User: The target is the Splicing factor Cactin C-terminal domain-containing protein.

Target sequence: MGELEKEEEMIKGESKKGMGENEEKFNEEVNLDKKYAWNNKYKPRKPKYFNRVHTGYEWNKYNQTHYDHDNPPPKTVQGYKFNIFYPDLIDKSKAPGFKIQKTDNPDVCILRFVAGPPYEDIAFKIVNREWEHSHKKGFKCTFERGIFHLWVNFKRMRYRR

Starting antibody Fv: VH: QVQLVQSGAEVKKPGSSVKVSCKASGGDFDDYDESWVRQAPGQGLEYLGYIQPLISLKRYNQKFKGRVTITADKSTSTAYMELSSLRSEDTAVYYCARIDEVIGRGEEEDYWGQGTMVTVSS VL: DVVMTQSPLSLPVTLGQPASISCRSSQSLDENLPTNSPYWFQQRPGQSPRRLIYKISNRDSGVPDRFSGSGSGTDFTLKISRVEAEDVGVYYCMQSTFNSDTFGQGTKLEIK

This is the structural model for those sequences.
């Protein structure tokens, strides 16, 4: 009961921040068929989340030559904002973490979040591009008030000859 | 505490196949993403391939394309590496290992099997 | 294919002295993909390898602070500030930034 109310408040709080003009909800979740050794001590459950994906134009040298603001290039995924809710994490002394898992398709990878009891791992299919790690460029990886934030912008693709 | 226990040593003739098992026990994060690595006598480490059973992903070193098959049985927490068309230069110790780390949670230890000696001789 | 080239391949060192091992990749690892590479591994005589360093400079649990890693781009270094007898073995760098993992050739550290 109280657990559902906490998570619903977190979702409502994040939802009230609205969407940028090039942002939308991101829910490309991957099903993980995993058993948890601690399931006899804590009932496993998936964390709730409110994630965003944002898109934009690649203004590399090729695109600057062939397009302009009136005739822009096709939009591409430019990054994600993951907000994963862990209000009842048993061991709060360890922040949640993540893994990037490569797939057969080089354009896609699996981003899996790992926190611990009572939470199951949760995974998403994302675009496989290089990450910007600078806070100035919007990178965020923090665990505050039961919310794990992983905010990523991709590095600008360079045109290769 | 995760343990990786491999099947015993094997002696094989050229042209045959070998299948090495790697059973994992323990560990709460038991998703069995395993790498396979070999080491010929007196030589360095050589990557063979990788399996991630949760998403049914397999990757192989191109050098071994067509000769290596990696599989997993999630119900027994056991992975298998099969190398076919054996040659004398395939004589090596074969390891399974978990060497990738969860980012942001601090260090987990890597885990290696004890190694399986495969000898290819006529 | 990314080639990892170590130097030296043989490293005799006097006890208590520093040691330095170089690893060069044929392609830049400045992809800034959040991977755990490059790695450094130690293999003591008769044992399975063990990880010392992940993501250039991060020590694994239980690894002494005399081990340190550094580098960027194509050039990476493992340093041992004061070599001890237990450090004898072969050291490997490894990249996993691209689709296929590759090891360096190994550097055999010996006590003079």
């Amino acid at each position: 009961m109280g657990e559902l109310e906490k998570e619903e408040e977190m979702i409502k709080g994040e939802s009230k921040k609205g969407m940028g003009e090039n942002e939308e909800k991101f829910n490309e979740e991957v099903n993980l068929d995993k058993k948890y050794a601690w399931n006899n001590k804590y009932k496993p459950r998936k964390p709730k989340y409110f994630n965003r994906v944002h898109t934009g134009y690649e203004w590399n040298k090729y695109n600057q030559t062939h397009y302009d603001h009136d005739n822009p290039p096709p939009k591409t995924v430019q990054g994600y904002k993951f907000n994963i809710f862990y209000p009842d994490l048993i061991d709060k002394s360890k922040a949640p973490g993540f893994k990037i898992q490569k797939t057969d398709n080089p354009d896609v990878c699996i981003l899996r979040f790992v926190a611990g009891p009572p939470y199951e791992d949760i995974a998403f299919k994302i675009v496989n591009r290089e990450w910007e790690h600078s806070h100035k460029k919007g990178f965020k990886c923090t665990f505050e008030r039961g919310i794990f934030h992983l905010w990523v912008n991709f590095k600008r693709m360079r045109y290769r000859r | 505490q995760v343990q990786l226990v491999q099947s015993g040593a094997e002696v094989k003739k050229p042209g045959s196949s070998v299948k090495v098992s790697c059973k994992a026990s323990g560990g709460d994060f038991d998703d069995y993403d395993e790498s396979w690595v070999r080491q010929a006598p007196g030589q360095g480490l050589e990557y063979l391939g990788y399996i991630q059973p949760l998403i049914s992903l397999k990757r192989y070193n191109q050098k071994f394309k067509g000769r290596v098959t990696i599989t997993a049985d999630k119900s027994t927490s056991t992975a298998y590496m099969e190398l076919s068309s054996l040659r004398s230069e395939d004589t090596a110790v074969y390891y399974c290992a978990r060497i990738d780390e969860v980012i942001g949670r601090g260090e987990e230890e890597d885990y290696w099997g004890q190694g399986t000696m495969v000898t290819v001789s006529s | 294919d990314v080639v990892m080239t170590q130097s030296p391949l043989s490293l005799p060192v006097t006890l208590g002295q520093p040691a330095s091992i170089s690893c060069r990749s044929s392609q830049s690892l400045d992809e800034n993909l959040p991977t755990n590479s490059p790695y450094w591994f130690q293999q003591r005589p008769g044992q399975s390898p063990r990880r010392l360093i992940y993501k250039i400079s991060n020590r694994d649990s239980g690894v002494p602070d005399r081990f340190s890693g550094s580098g960027s781009g194509t050039d990476f270094t493992l340093k041992i500030s004061r070599v001890e007898a237990e450090d004898v073995g072969v050291y490997y760098c490894m990249q996993s930034t691209f689709n296929s993992d590759t090891f360096g050739q190994g550097t055999k550290l010996e006590i003079k």

Advisor: All structures and binding effects here are computed predictions, with no experimental measurement behind them.

User: Numbering each chain sequentially, with H: and L: for the antibody's heavy and light chains and no prefix for the target, what do H:Q52->S and L:N32->Q do?

Advisor: The modelled interface improves, and this variant becomes the current lead. In CDR-H2, H:Q52 only grazes Q101 and R112, whereas the shorter serine hydrogen-bonds to Q101, as H:D33 now does too. In CDR-L1, L:N32 has no steady contact, and glutamine just reaches P106, N128 and E130. The bonds to Q101 are a plausible cause, but neither substitution is tested alone.

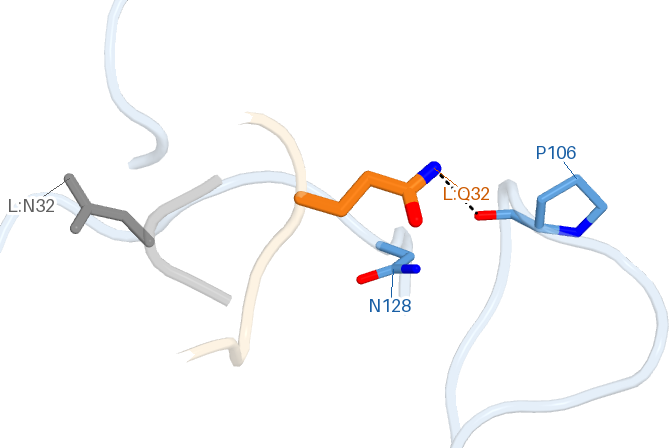
L:N32->Q near P106 and N128, with the old binder laid onto the new pose; the old side chain is gray, the new one orange and target residues blue. These views use one predicted model apiece and draw its polar contacts as dashes; the discussion ignores those that don't recur across predictions.

User: What about H:I103->P with L:L33->S?

Advisor: The pair is computed to be strongly unfavorable, and no reliable pose emerges. In the current lead, H:I103 of CDR-H3 rests against target F98 and shares a backbone hydrogen bond with it, while L:L33 skims N128 through W131. Proline lacks an amide hydrogen and restricts the backbone, so it may disrupt that pairing, though the serine could also contribute.

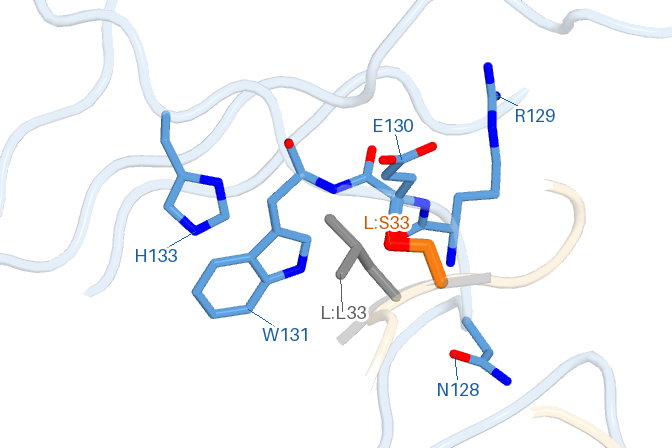
L:L33->S beside N128, R129, E130, W131 and H133.

User: How do H:D33->E and H:V102->I fare?

Advisor: The modelled interface is about as good as before, so the current lead stays. H:D33 in CDR-H1 forms a salt bridge with K99 and a hydrogen bond with Q101; the longer glutamate only brushes both. In CDR-H3, isoleucine keeps valine's packing against G97 and F98 and exchanges K99 for V114. The effects may offset each other, or both may be small.

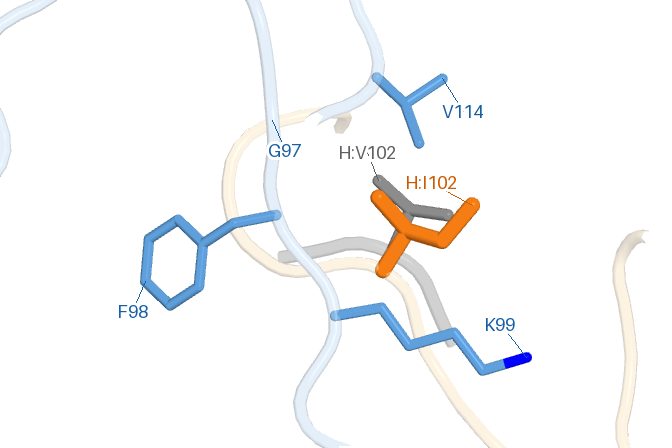
H:V102->I among G97, F98, K99 and V114.

User: And H:I103->M together with L:S96->D?

Advisor: The modelled interface deteriorates sharply, leaving no trustworthy pose. Flexible methionine replaces the branched side chain lying against target F98, and aspartate replaces a CDR-L3 serine that hydrogen-bonds to K102 through both backbone and side chain. An acid beside a lysine might look attractive, but without a pose the contacts cannot show which substitution does the damage.

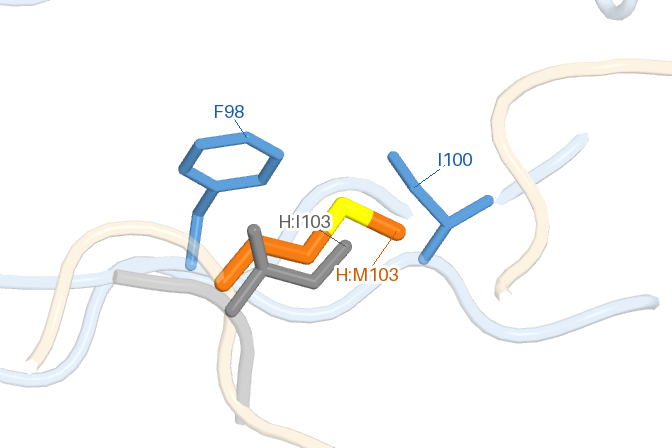
H:I103->M next to target F98 and I100.

User: What happens when H:V102->I is paired with H:R105->A?

Advisor: This round is computed to be unfavorable. Isoleucine again lies against G97, F98 and V114. H:R105, also in CDR-H3, packs along P96 and G97 and hydrogen-bonds to the backbone of A115, whereas alanine scarcely reaches K94 and G97. A salt bridge between H:E107 and K94 disappears as well.

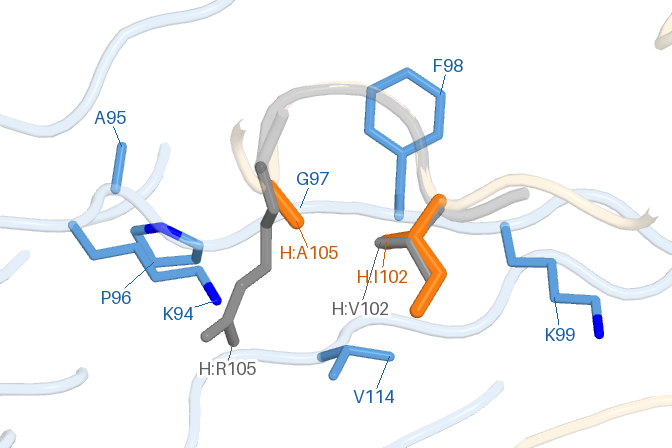
H:V102->I and H:R105->A with the K94 to K99 stretch and V114.

User: And H:R105->A by itself?

Advisor: Alone, it is also computed to be unfavorable. Alanine retains only a faint touch on G97, and H:V102 loses its packing against F98. A new backbone bond between H:L54 and target D33 does not compensate. This isolates the arginine's value, which probably comes from a long chain that lies along the target and ends in a hydrogen-bond donor.

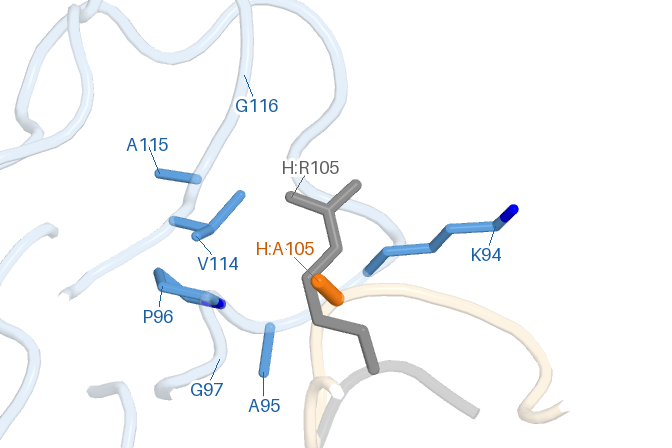
H:R105->A near K94, P96, G97 and A115.

User: What comes of H:I103->N plus L:Q32->A?

Advisor: The modelled interface deteriorates. Asparagine preserves the backbone pairing and packing with target F98 and even adds a hydrogen bond to its backbone. However, H:V102 no longer packs against F98, nor H:R105 against P96 and G97. L:A32 keeps only a light contact with E130. The extra bond may not repay the loosened CDR-H3 packing, though either substitution could be responsible.

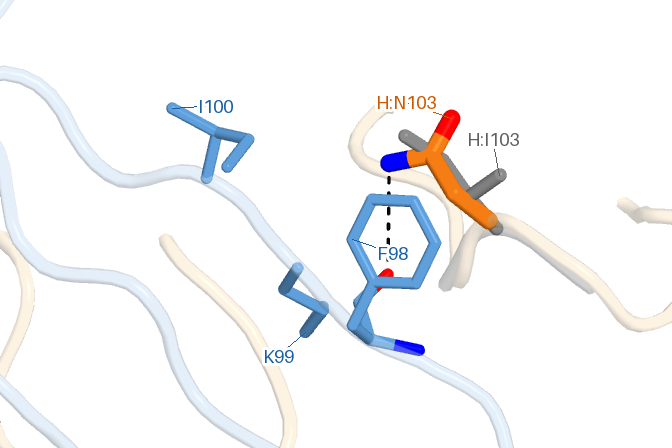
H:I103->N beside target F98, K99 and I100.

User: How about H:I103->K and L:N99->S?

Advisor: Together they are computed to be highly unfavorable, and the antibody cannot be placed with confidence. L:N99 in CDR-L3 only grazes K102 in the current lead. Lysine at H:103 would put a positive charge at a hydrophobic contact with F98, close to K99. That is a reasonable suspect, but the pairing leaves it unproven.

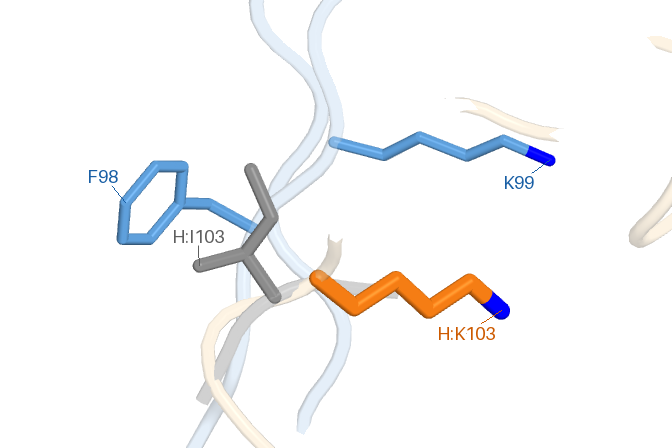
H:I103->K with target F98 and K99.

User: What does H:S52->R do?

Advisor: The modelled interface deteriorates severely, with no dependable pose. Serine's hydroxyl hydrogen-bonds to Q101, while arginine brings far more bulk and a positive charge near K102. Since glutamine here also makes little contact, the position seems to suit a small polar side chain.

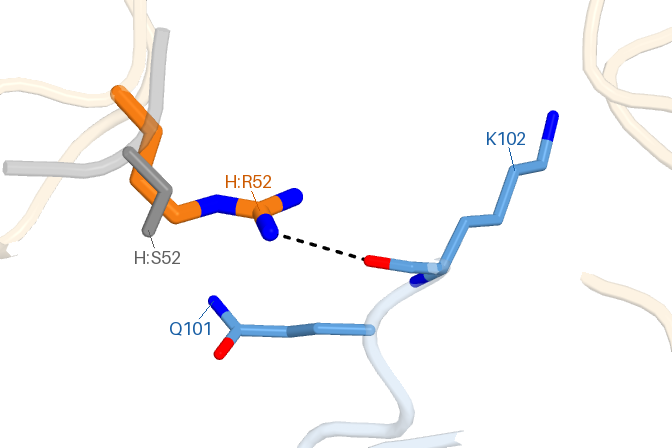
H:S52->R near Q101 and K102.

User: What is the effect of L:F98->D?

Advisor: It is computed to be roughly neutral and is not carried forward. L:F98 in CDR-L3 holds K102 through its backbone, whereas aspartate hydrogen-bonds to N128. Meanwhile, L:T97 gains a backbone bond to K102 and L:S96 loses one. This looks like an even trade of polar contacts, with little need for the aromatic ring.

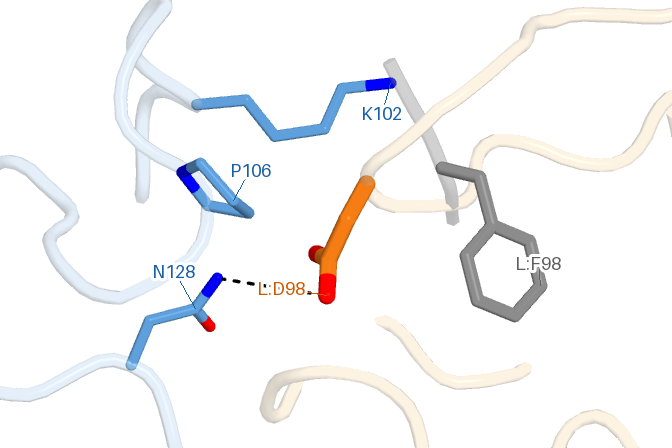
L:F98->D among K102, P106 and N128.

User: And H:D33->G combined with L:F98->Y?

Advisor: That combination is computed to be very unfavorable, and the pose shifts. Glycine gives up the salt bridge to K99 and the hydrogen bond to Q101, and the tyrosine finds no steady partner. H:D100 also loses its salt bridge to K99, although H:D31 picks one up. Because the earlier pair containing glutamate is tolerated, an acid at H:33 may matter, but glycine's flexibility or the tyrosine could also explain the result.

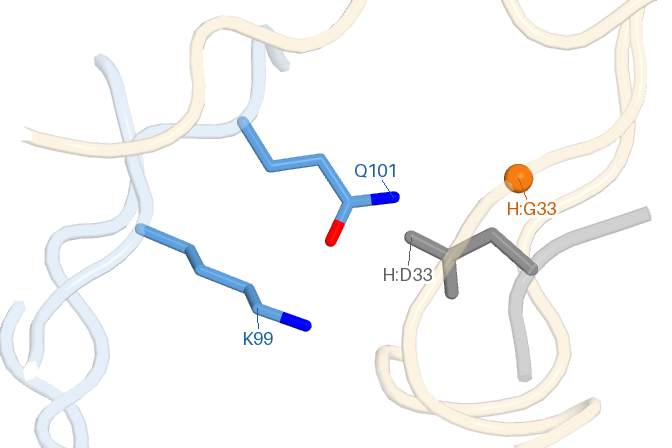
H:D33->G beside K99 and Q101.

User: How does the design respond to H:L54->F and H:R105->L?

Advisor: Its modelled interface deteriorates. In CDR-H2, phenylalanine keeps leucine's contact with K34 and adds packing and a backbone bond with target D33. Leucine at H:105, however, merely brushes A95, giving up arginine's hold on P96, G97 and A115. Hydrogen bonds from H:D33 to Q101 and H:E107's salt bridge to K94 are affected too: both interactions vanish, as does L:S96's side-chain bond to K102. The outcome fits the cost already seen for removing that arginine.

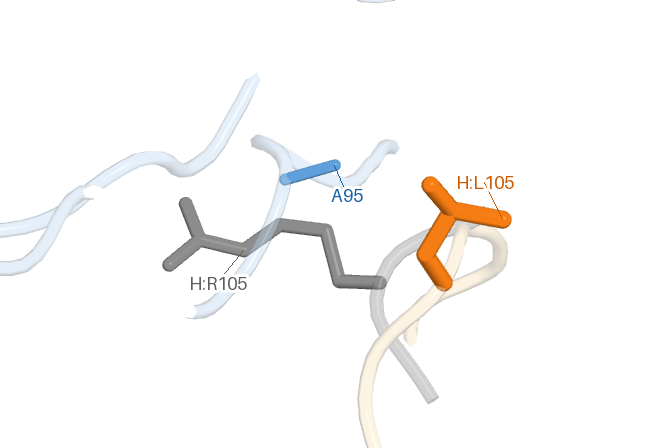
H:R105->L near A95, with the old binder laid onto the new pose.

User: What about H:L57->P with H:I103->F?

Advisor: These are computed to be unfavorable together. H:L57 in CDR-H2 sits against T103, which proline hardly reaches. Phenylalanine keeps the backbone bond to target F98 but packs against K99 instead, while H:D100 loses its packing on K99 and H:V102 comes away from G97 and F98. The ring may crowd its neighbors, though proline's share is unknown.

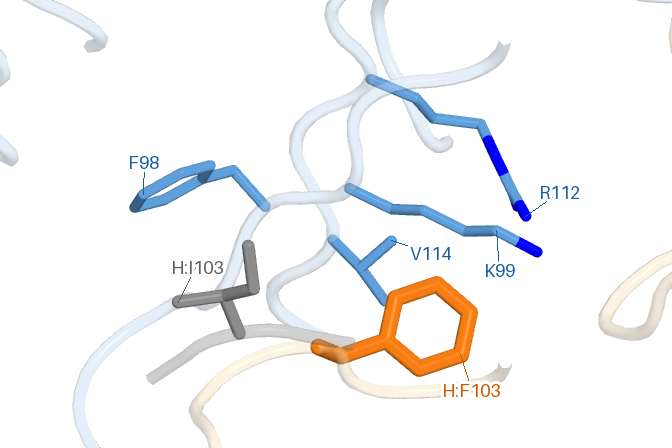
H:I103->F among target F98, K99, R112 and V114.

User: What does L:D30->N do?

Advisor: It is computed to be favorable and joins the current lead. The CDR-L1 aspartate sits close to E130, another negative charge. Asparagine is similar in size but neutral and touches E130 only lightly, so relief of repulsion is the likely explanation. Elsewhere, L:Q32 gains a hydrogen bond to H133, and L:T35 and L:N99 engage K102, while H:D30 leaves K34.

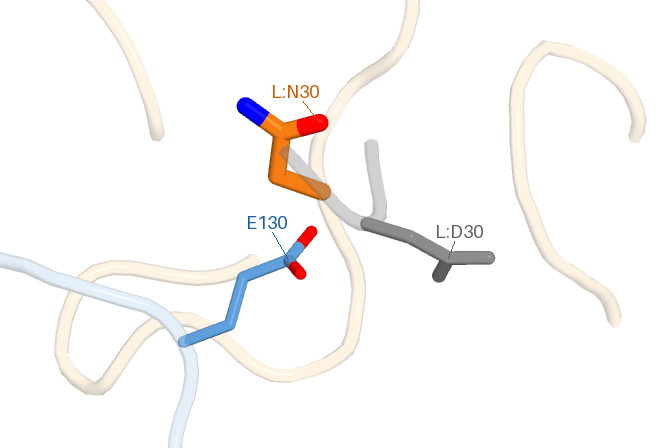
L:D30->N next to E130.

User: How do H:R105->I and L:L33->R fare?

Advisor: The modelled interface deteriorates greatly, and the antibody shifts position. Isoleucine still meets G97, but its side chain cannot hydrogen-bond to A115. L:L33 packs against R129 and E130 in the current lead, whereas arginine only grazes M157. New contacts form with K34 and K35, but H:I55 leaves Q101, H:V102 leaves G97, and the H:D100 salt bridge to K99 breaks. Both substitutions remove contacts, so both may contribute.

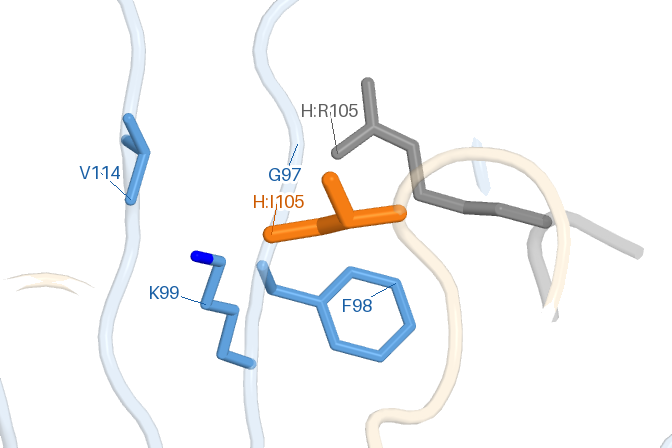
H:R105->I near G97, F98, K99 and V114, with the old binder laid onto the new pose.

User: And H:Y32->N alongside L:Q32->S?

Advisor: The modelled interface improves, and both enter the current lead. H:Y32 in CDR-H1 barely reaches K99, and asparagine makes no lasting contact. L:Q32 packs against E130 and K155 and bonds to H133 and the W131 backbone. Serine hydrogen-bonds to E130 through both backbone and side chain, and also to the W131 backbone. Its short side chain may let CDR-L1 settle closer, though the credit cannot be divided between the substitutions.

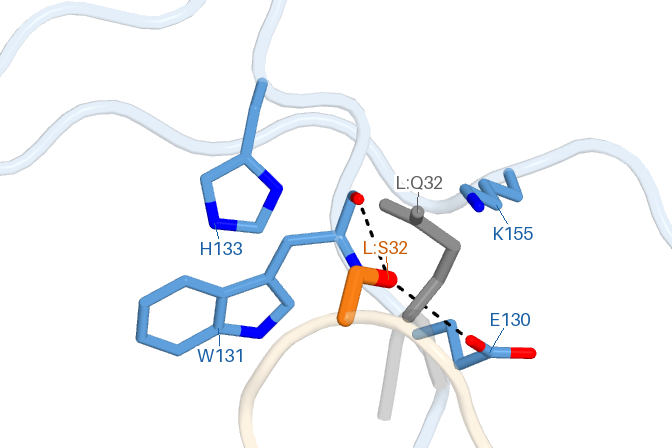
L:Q32->S among E130, W131, H133 and K155.

User: What happens with H:L57->I?

Advisor: The modelled interface is essentially unchanged, so leucine stays. Both isomers rest against T103, suggesting that this contact is indifferent to where the side chain branches.

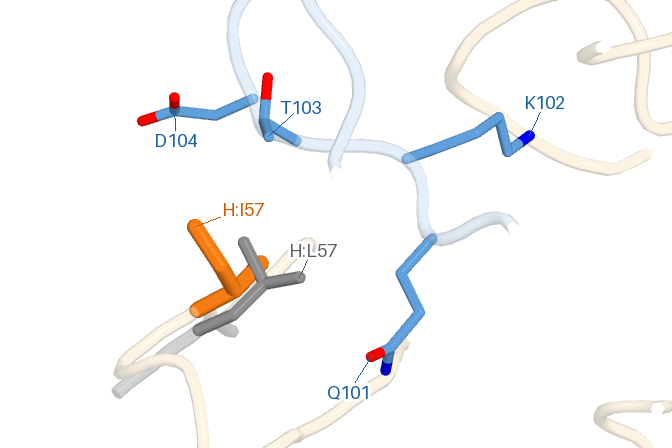
H:L57->I beside Q101, K102, T103 and D104.

User: Which design ranks highest overall, and what does this target want from a binder?

Advisor: The best carries H:Y32->N, H:Q52->S, L:D30->N and L:N32->S relative to the start. Its modelled interface is far better than the starting one and is predicted with confidence.

Final sequence: VH: QVQLVQSGAEVKKPGSSVKVSCKASGGDFDDNDESWVRQAPGQGLEYLGYISPLISLKRYNQKFKGRVTITADKSTSTAYMELSSLRSEDTAVYYCARIDEVIGRGEEEDYWGQGTMVTVSS VL: DVVMTQSPLSLPVTLGQPASISCRSSQSLNESLPTNSPYWFQQRPGQSPRRLIYKISNRDSGVPDRFSGSGSGTDFTLKISRVEAEDVGVYYCMQSTFNSDTFGQGTKLEIK

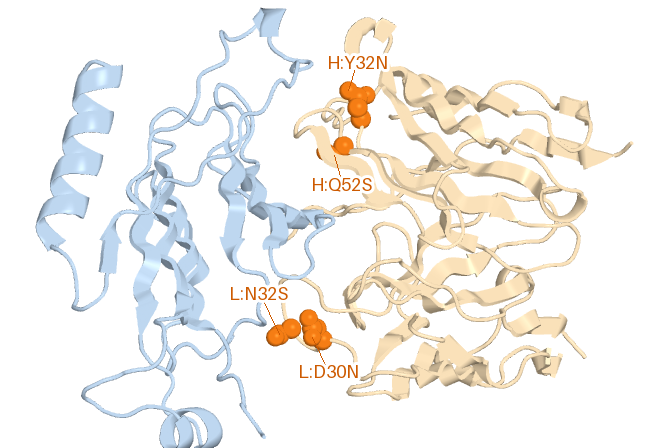
The whole final complex, with the target pale blue, the binder pale orange and side chains that differ from the start as orange spheres.

The predictions favor a CDR-H3 that lies along the target strand at G97 and F98, with valine or isoleucine at H:102, isoleucine at H:103 pairing backbone to backbone, and arginine at H:105 reaching the A115 backbone. Acids at H:31, H:33 and H:100 meet the basic K34, K99 and R112. A small hydrogen-bonding residue at H:52 suits Q101, flanked by aliphatic side chains at H:54, H:55 and H:57.

On the light chain, they favor neutral polar residues at L:30 and L:32 beside E130, hydrophobic L:L33 and L:P34 against W131, and CDR-L3 hydrogen bonds to K102.

The clearest things to avoid are arginine at H:52, an acid at L:30 and the loss of H:R105. Replacing H:I103 or L:L33, or putting glycine at H:33, is also predicted to be costly, although that evidence comes only from paired substitutions.